Reading a minibinder interface through its mutations

The target is an OmpR/PhoB-type domain-containing protein from Eubacteriales.

Target sequence: MQDGEEQILKSILSFLSDTFEITLVEPEQSVKVDFPGLTIFPFERKVMVEGEEVSFTLHEFDLLLFLSSHPQQVFTKKQLYEAVWEDLPIHVDAKVECIISSIRKKLREYAAKEYIKTIWGVGYKFDPS

Starting minibinder sequence: MSLKYRVKLAIEYTTYIYNRLLEELRQAEGRGDRREAERVRRALRTVAGILEILYGMRDRLAQ

Predicted starting complex, target first:
């Protein structure tokens, strides 16, 4: 049952990697979310900013990955919280605002480009352009 | 790293691929390249099917 699900996942990632990445490494480690100046390796939980590896906490990484997987799509703080946190929605605005601020600070240390845009009165979007 | 979390990561990666293909389709349609647009639509259908499989896995692993 879980063994079968494991094999299905491996087959999916191998297919996606072979079709879209063209790599010689293991499928899970070969996949990447890639934009100018920013590369995310989901299964290594690794983020490269302008060629430098930058450390992100669990929620920072998950939020960055979620946003970057949906470029140009605007999400409310509640939507971001529900996508990243698996607990009761307590202090939603503060938690999301704090994590967004931390992500932005870490990205700005290496990149002049602003990847995460605030849409005032609505929420946030990832804009890699 | 748990299988459940790895499926969540795979959903995000596959969603990224889907959104990249949507942009490719927009560009192909914008330049009138009907053959490329058809190729991308086929790829979109394939990736959408993969997302449905991954959502099913997420749901089964949540039970």
């Amino acid at each position: 049952m879980q063994d079968g699900e494991e094999q299905i996942l491996k087959s999916i990632l191998s297919f996606l990697s072979d079709t879209f990445e063209i790599t010689l490494v293991e499928p899970e480690q070969s996949v990447k979310v890639d934009f100018p100046g920013l590369t995310i390796f989901p299964f290594e939980r690794k983020v490269m900013v302008e060629g430098e590896e930058v450390s992100f906490t669990l929620h920072e990484f998950d939020l960055l990955l979620f946003l970057s997987s949906h470029p140009q799509q605007v999400f409310t703080k509640k939507q971001l919280y529900e996508a990243v946190w698996e607990d009761l929605p307590i202090h939603v605005d503060a938690k999301v605002e704090c994590i967004i601020s931390s992500i932005r600070k870490k990205l700005r240390e290496y990149a002049a480009k602003e990847y995460i845009k605030t849409i005032w009165g609505v929420g946030y979007k990832f804009d890699p352009s | 790293m748990s299988l459940k979390y790895r499926v969540k990561l795979a959903i995000e990666y596959t969603t990224y691929i889907y959104n990249r293909l949507l942009e490719e389709l927009r560009q192909a349609e914008g330049r009138g390249d009907r053959r490329e647009a058809e190729r991308v639509r086929r790829a979109l259908r394939t990736v959408a099917g993969i997302l449905e499989i991954l959502y099913g896995m997420r749901d089964r692993l949540a039970q």

Nothing here is measured in a lab: every structure and every effect on binding is a computed prediction.

Suppose your budget covers only variants that improve binding. Does the binder with Glu12→Arg and Tyr13→Leu qualify? Both sit in its first helix, Glu12 against target Leu65, Phe66 and Ser69, and Tyr13 against target Leu16, Glu21, Val31 and Lys32. It doesn't; predicted binding falls sharply, and the starting design remains the baseline. The variant cannot be placed reliably on the target, so the charge reversal, the lost ring or both could be responsible.

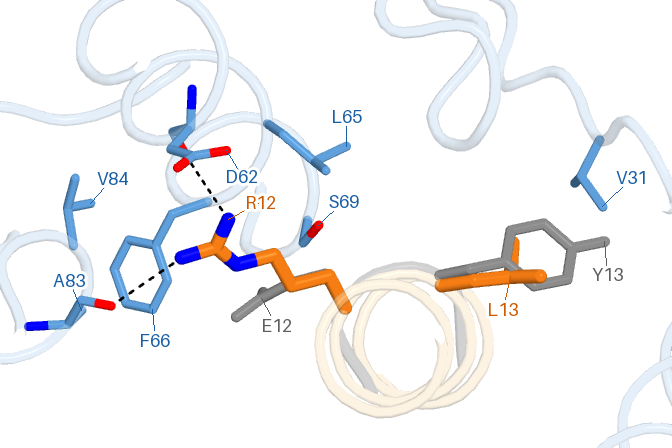
Binder Tyr13→Leu and Glu12→Arg, with old side chains gray, new ones orange, and target residues including Val31, Leu65 and Phe66 blue. The close-ups each come from a single predicted structure, whose polar contacts are dashed; the text follows the consensus of the predictions, so the two can differ.

What do Tyr13→Trp and Arg20→Gln do to affinity? Binder Tyr13 hydrogen-bonds to target Glu21, while Arg20, farther along the helix, only grazes target Phe20. They lower predicted affinity greatly, and no dependable binding position emerges. Tryptophan may be too bulky for the tyrosine's space, though this trial cannot separate the mutations.

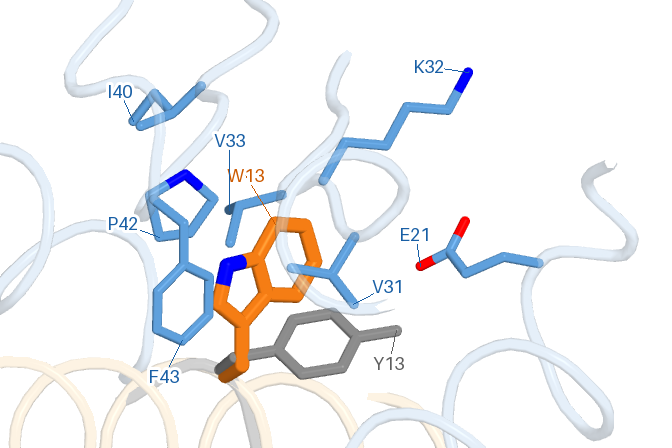
Binder Tyr13→Trp, laid onto the earlier pose, near target Glu21, Val31, Val33 and Pro42.

Do Met1→Gln and Val47→Thr strengthen the binder's hold? Its terminal Met1 rests on target Arg45, and Val47, in its second helix, meets target Phe20. No, modelled binding gets much weaker, and the arrangement of the complex becomes uncertain. Both mutations add polarity, and a threonine hydroxyl beside an oily ring is one plausible cost.

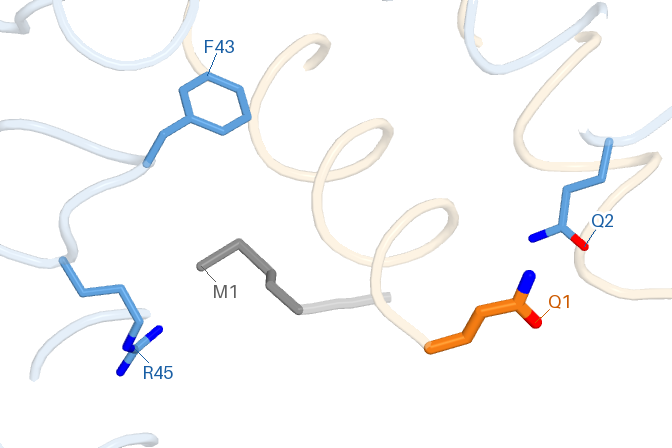
Binder Met1→Gln, laid onto the earlier pose, near target Gln2, Phe43 and Arg45.

Which way does affinity move with Leu9→Ile and Thr46→Pro? Binder Leu9, in the first helix, touches target Pro42 and Phe43; Thr46, in the second, touches target Phe15. Predicted affinity stays about where it is, so the baseline stands. The new residues keep those partners, and Ile9 also reaches target Leu65. Proline often disturbs a helix, but the preserved contacts may explain why this pair is tolerated.

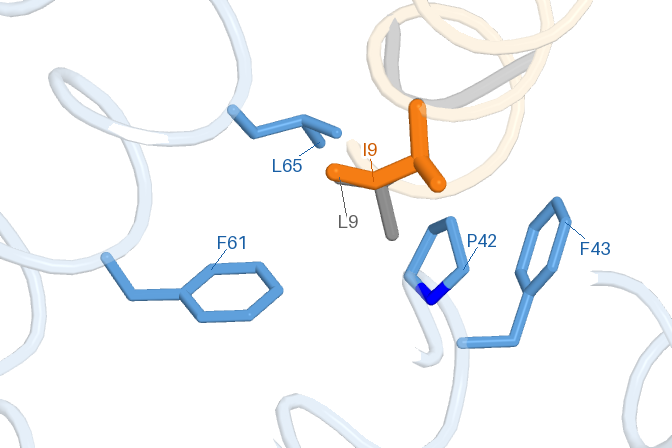
Binder Leu9→Ile with target Pro42, Phe43, Phe61 and Leu65.

Is binding better after Ile17→Leu, or not? Binder Ile17 leans from the first helix onto target Phe20. Better, yes, in the prediction, and this becomes the baseline. Leu17 keeps that contact and adds target Leu16. The two side chains are the same size, but leucine branches farther from the backbone, which probably lets it span both hydrophobic partners.

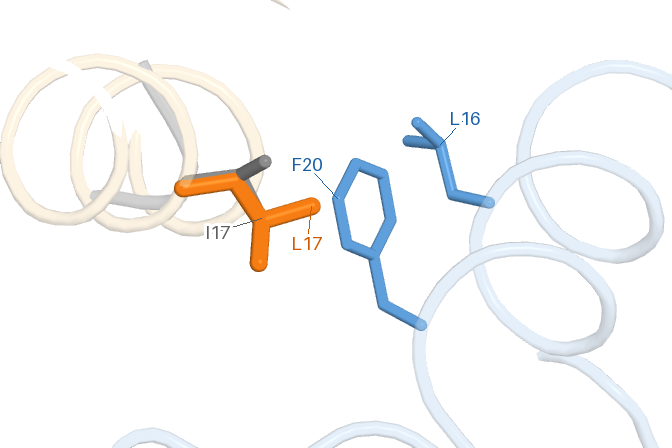
Binder Ile17→Leu with target Leu16 and Phe20.

Do Lys4→Asp and Arg20→Glu earn a place in a budget reserved for improvements? In the binder's first helix, Lys4 forms a salt bridge with target Glu86, and Arg20 brushes target Phe20. They don't; computed binding drops steeply, leaving no trustworthy pose. Both turn a positive charge negative, and repulsion between binder Asp4 and target Glu86 may contribute.

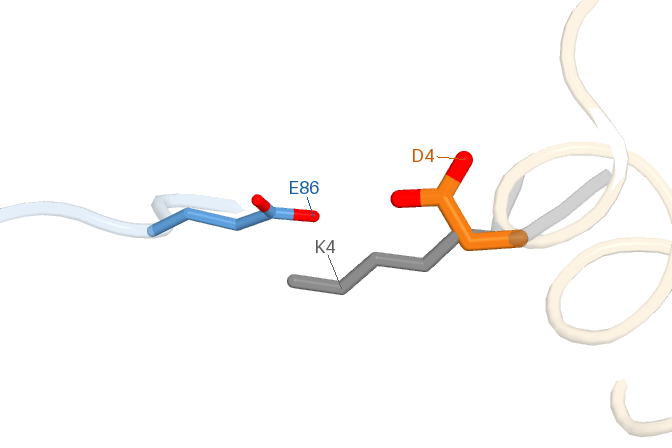
Binder Lys4→Asp, laid onto the earlier pose, near target Glu86.

What happens to affinity with Ala10→Phe and Ala43→Lys? Binder Ala10, in the first helix, scarcely reaches target Leu9, Leu13 and Phe43, and Ala43, in the second, has no steady partner. Predicted affinity rises, and both mutations join the baseline. Phe10 nestles against target Leu9, Ile12, Leu13, Glu28 and Phe43, while Lys43 meets target Thr19. The ring appears to fill a largely hydrophobic hollow that alanine leaves open, although the gain belongs to the pair.

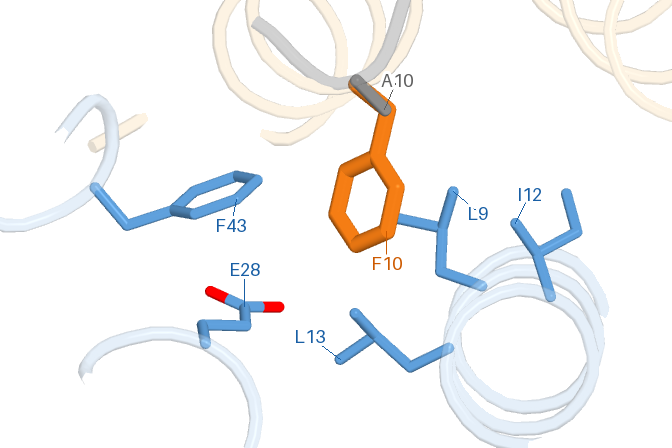
Binder Ala10→Phe with target Leu9, Ile12, Leu13, Glu28 and Phe43.

Does Tyr16→Gln tighten the binder's grip? This first-helix tyrosine lies against target Val33, Phe35 and Ser69 and hydrogen-bonds to the backbone of target Asp34. No, predicted binding is far weaker, and the binder has no clear placement. Glutamine can also form hydrogen bonds, so the likely loss is the ring's broad surface and reach.

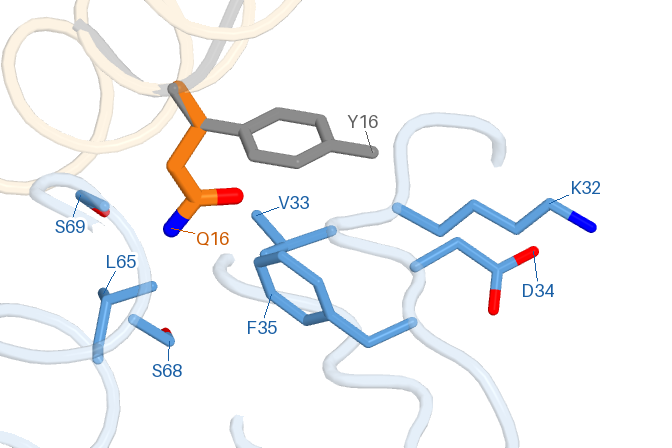
Binder Tyr16→Gln, laid onto the earlier pose, near target Val33, Asp34, Phe35 and Ser69.

In which direction do Lys4→Asn and Arg6→Tyr take affinity? Binder Lys4 now only skims target Glu86, but nearby Arg6 forms salt bridges with target Glu6 and Glu28 and touches target Leu9. Far downward, by the prediction, with no reliable complex to inspect. Removing positive charges beside acidic target residues is a plausible cause, though neither mutation is tested alone.

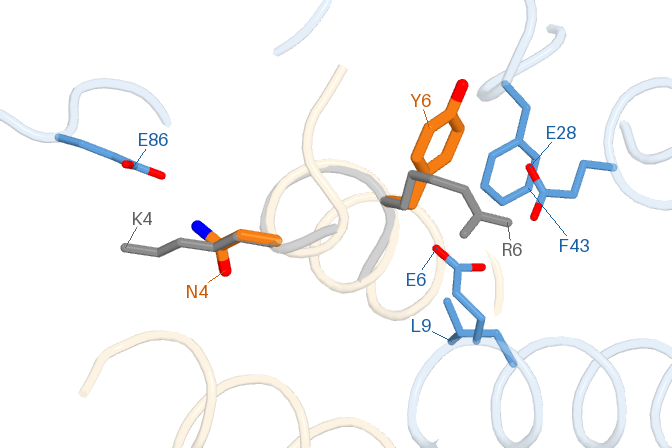
Binder Arg6→Tyr and Lys4→Asn, laid onto the earlier pose, near target Glu6, Glu28 and Glu86.

Is binding better after Glu12→Thr and Ile50→Glu? Binder Glu12 lies on target Leu65 and Phe66, with a backbone hydrogen bond to target Ser69; Ile50, in the second helix, meets target Ile12, Phe15 and Leu16. No, it is predicted to be much worse. Thr12 retains only target Leu65, and Glu50 only target Ile12 and Phe15. A shorter side chain at one site and a charge among oily residues at the other could both hurt.

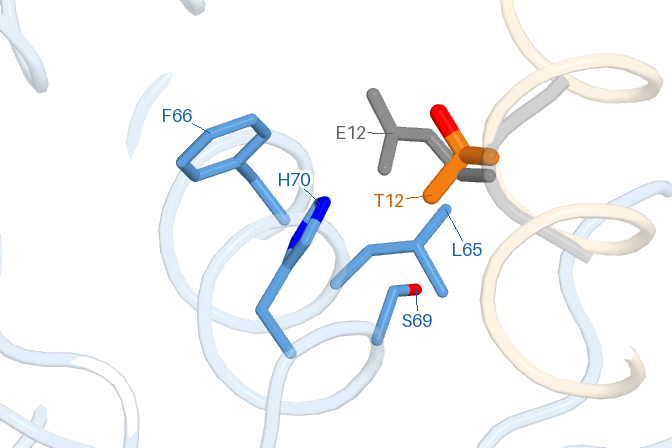
Binder Glu12→Thr with target Leu65, Phe66, Ser69 and His70.

If you can pay only for gains, do Glu12→Phe and Asp59→Tyr qualify? Binder Glu12 again starts against target Leu65 and Phe66, while Asp59, late in the second helix, makes no lasting target contact. They qualify; predicted binding goes up, and both enter the baseline. Phe12 keeps the glutamate's partners and backbone hydrogen bond, Tyr59 still has no steady partner, and binder Lys8 gains a salt bridge with target Asp62. A ring probably suits this hydrophobic patch better than a carboxylate, but its share of the gain is not isolated.

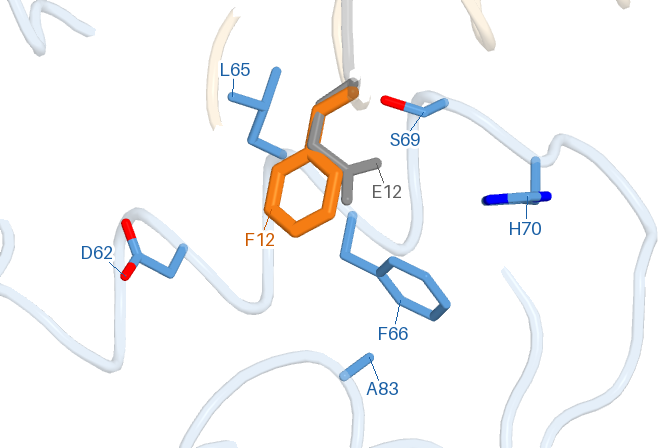
Binder Glu12→Phe with target Asp62, Leu65, Phe66 and Ser69.

What do Leu9→Met and Leu54→His do to affinity? Binder Leu9 touches target Phe43, and Leu54, in the second helix, touches target Ile12. They lower modelled affinity sharply. Met9 extends to target Phe61 and Leu65, but His54 hardly meets target Ile12, and binder Arg6 loses its salt bridge with target Glu6. The more polar histidine may fit poorly here; added contacts at one site do not ensure an overall gain.

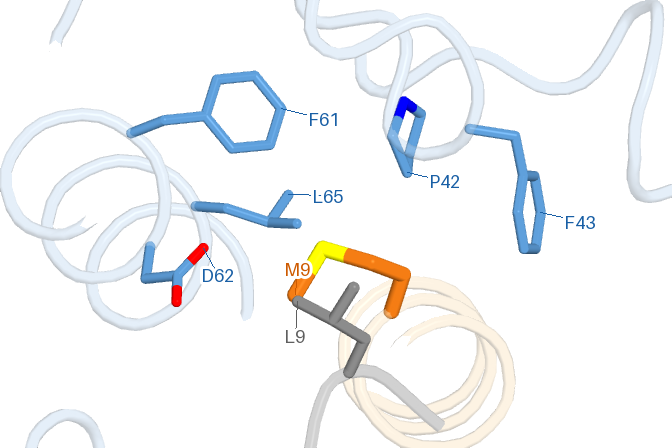
Binder Leu9→Met with target Phe43, Phe61 and Leu65.

Do Phe12→Ile and Asn19→His strengthen the hold on the target? Binder Phe12 covers target Leu65 and Phe66, and Asn19, in the same helix, hydrogen-bonds to the backbone of target Ser69. No, computed binding gets much weaker. Binder Ile12 touches target Leu65 and Ser69 but misses Phe66, and His19 rests on target Pro71. Both positions lose their hydrogen bonds to target Ser69, which may compound the loss of the ring.

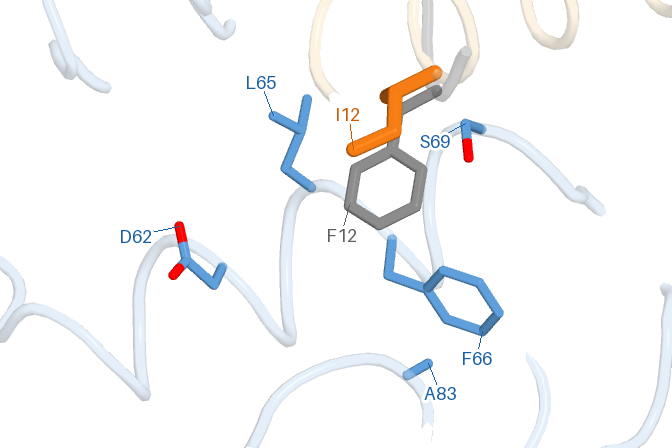
Binder Phe12→Ile with target Leu65, Phe66 and Ser69.

Which way does affinity go with Lys43→Leu? Binder Lys43 rests against target Thr19. Downward, in the prediction, so lysine stays. Leu43 only grazes that threonine, although binder Thr46 and Ile50 pick up target Phe15. Lysine's longer, flexible chain probably reaches this spot more easily.

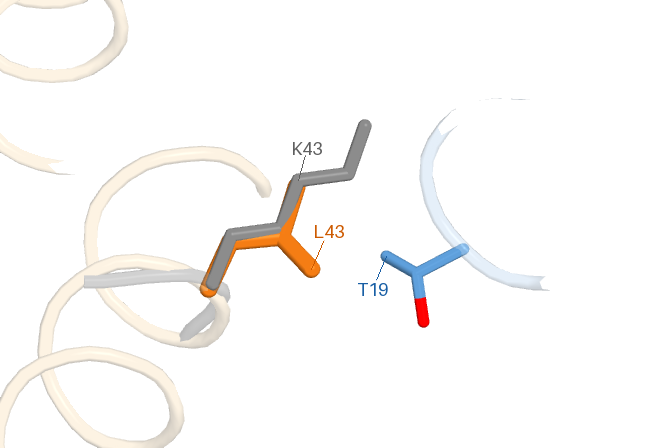
Binder Lys43→Leu with target Thr19.

Is binding better after Phe12→Tyr and Val47→Leu, or not? Binder Phe12 sits on target Leu65 and Phe66, and Val47 on target Phe20. It is not; predicted binding is worse. Both replacements keep their partners, and Tyr12 adds a hydrogen bond to the backbone of target Ala83. The contacts do not explain the decline.

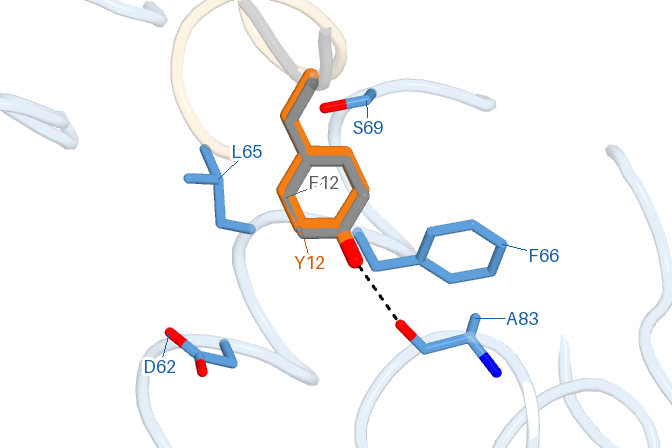
Binder Phe12→Tyr with target Leu65, Phe66 and Ala83.

Would Phe12→Trp, enlarging the binder's ring against target Leu65 and Phe66, make the cut if only improvements are funded? It wouldn't; predicted binding is about flat, and the baseline keeps phenylalanine. Trp12 holds the same partners and adds target Asp62, while binder Lys8 loses a hydrogen bond to the backbone of target Val84. The site seems to accept a larger ring without rewarding it.

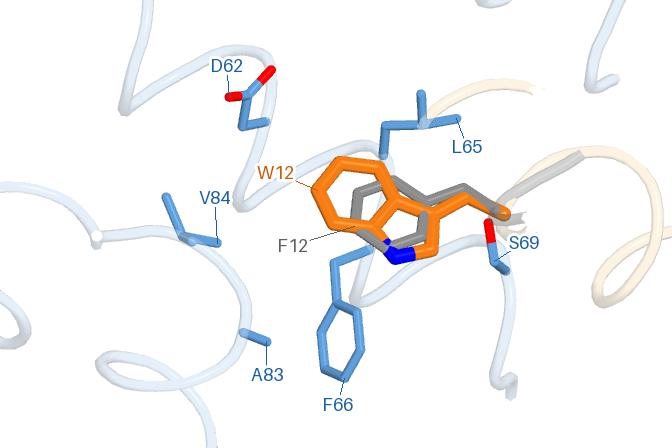
Binder Phe12→Trp with target Asp62, Leu65, Phe66 and Val84.

How do Leu3→Tyr and Tyr13→Leu affect affinity? Binder Leu3, early in the first helix, touches target Gln2 and Glu5, and Tyr13 now lies among target Leu16, Val31, Val33 and Pro42. They lower predicted affinity greatly. Tyr3 meets target Glu5 and Leu9, binder Leu13 keeps only target Val31, and binder Arg60 loses its salt bridge with target Glu5. Leucine seems too small to cover the tyrosine's site, though the change at position 3 may also matter.

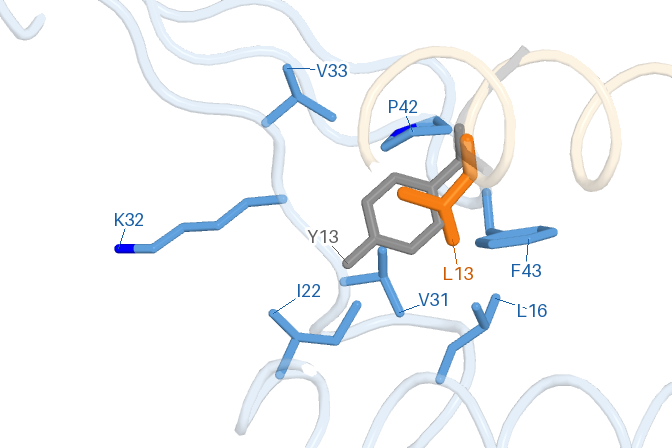
Binder Tyr13→Leu with target Leu16, Val31, Val33 and Pro42.

The best design carries Ala10→Phe, Glu12→Phe, Ile17→Leu, Ala43→Lys and Asp59→Tyr. It is predicted to bind far better than the start, with a confidently modelled interface.

Final sequence: MSLKYRVKLFIFYTTYLYNRLLEELRQAEGRGDRREAERVRRKLRTVAGILEILYGMRYRLAQ

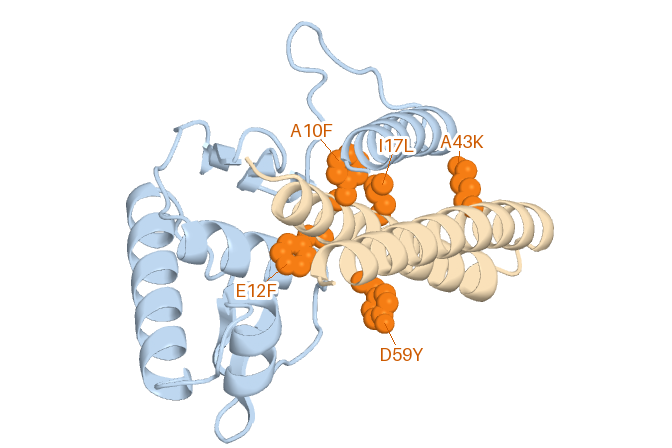
The final complex, with the target pale blue, the binder pale orange and side chains that differ from the start as orange spheres.

The predictions favor a binder whose first helix presents large aromatic and hydrophobic side chains. Single mutations support Tyr16 against target Val33 and Phe35, Leu17 across target Leu16 and Phe20, and either phenylalanine or tryptophan at position 12 against target Leu65 and Phe66. Paired mutations suggest, less directly, Phe10 beside target Leu9, Ile12, Leu13 and Phe43, and Tyr13 beside target Val31. On the second helix, they point to keeping Val47, Ile50 and Leu54 nonpolar, while lysine on its own outperforms leucine at position 43.

Around this core, the favored design pairs binder Arg6, Lys8 and Arg60 with target Glu6, Asp62 and Glu5, and keeps hydrogen bonds from binder Tyr5 and Asn19. The predictions argue against removing the rings at binder positions 12, 13 and 16, putting polar groups on the second helix's hydrophobic face, or giving up positive charges near acidic target residues, though most of these warnings rest on mutations made in pairs.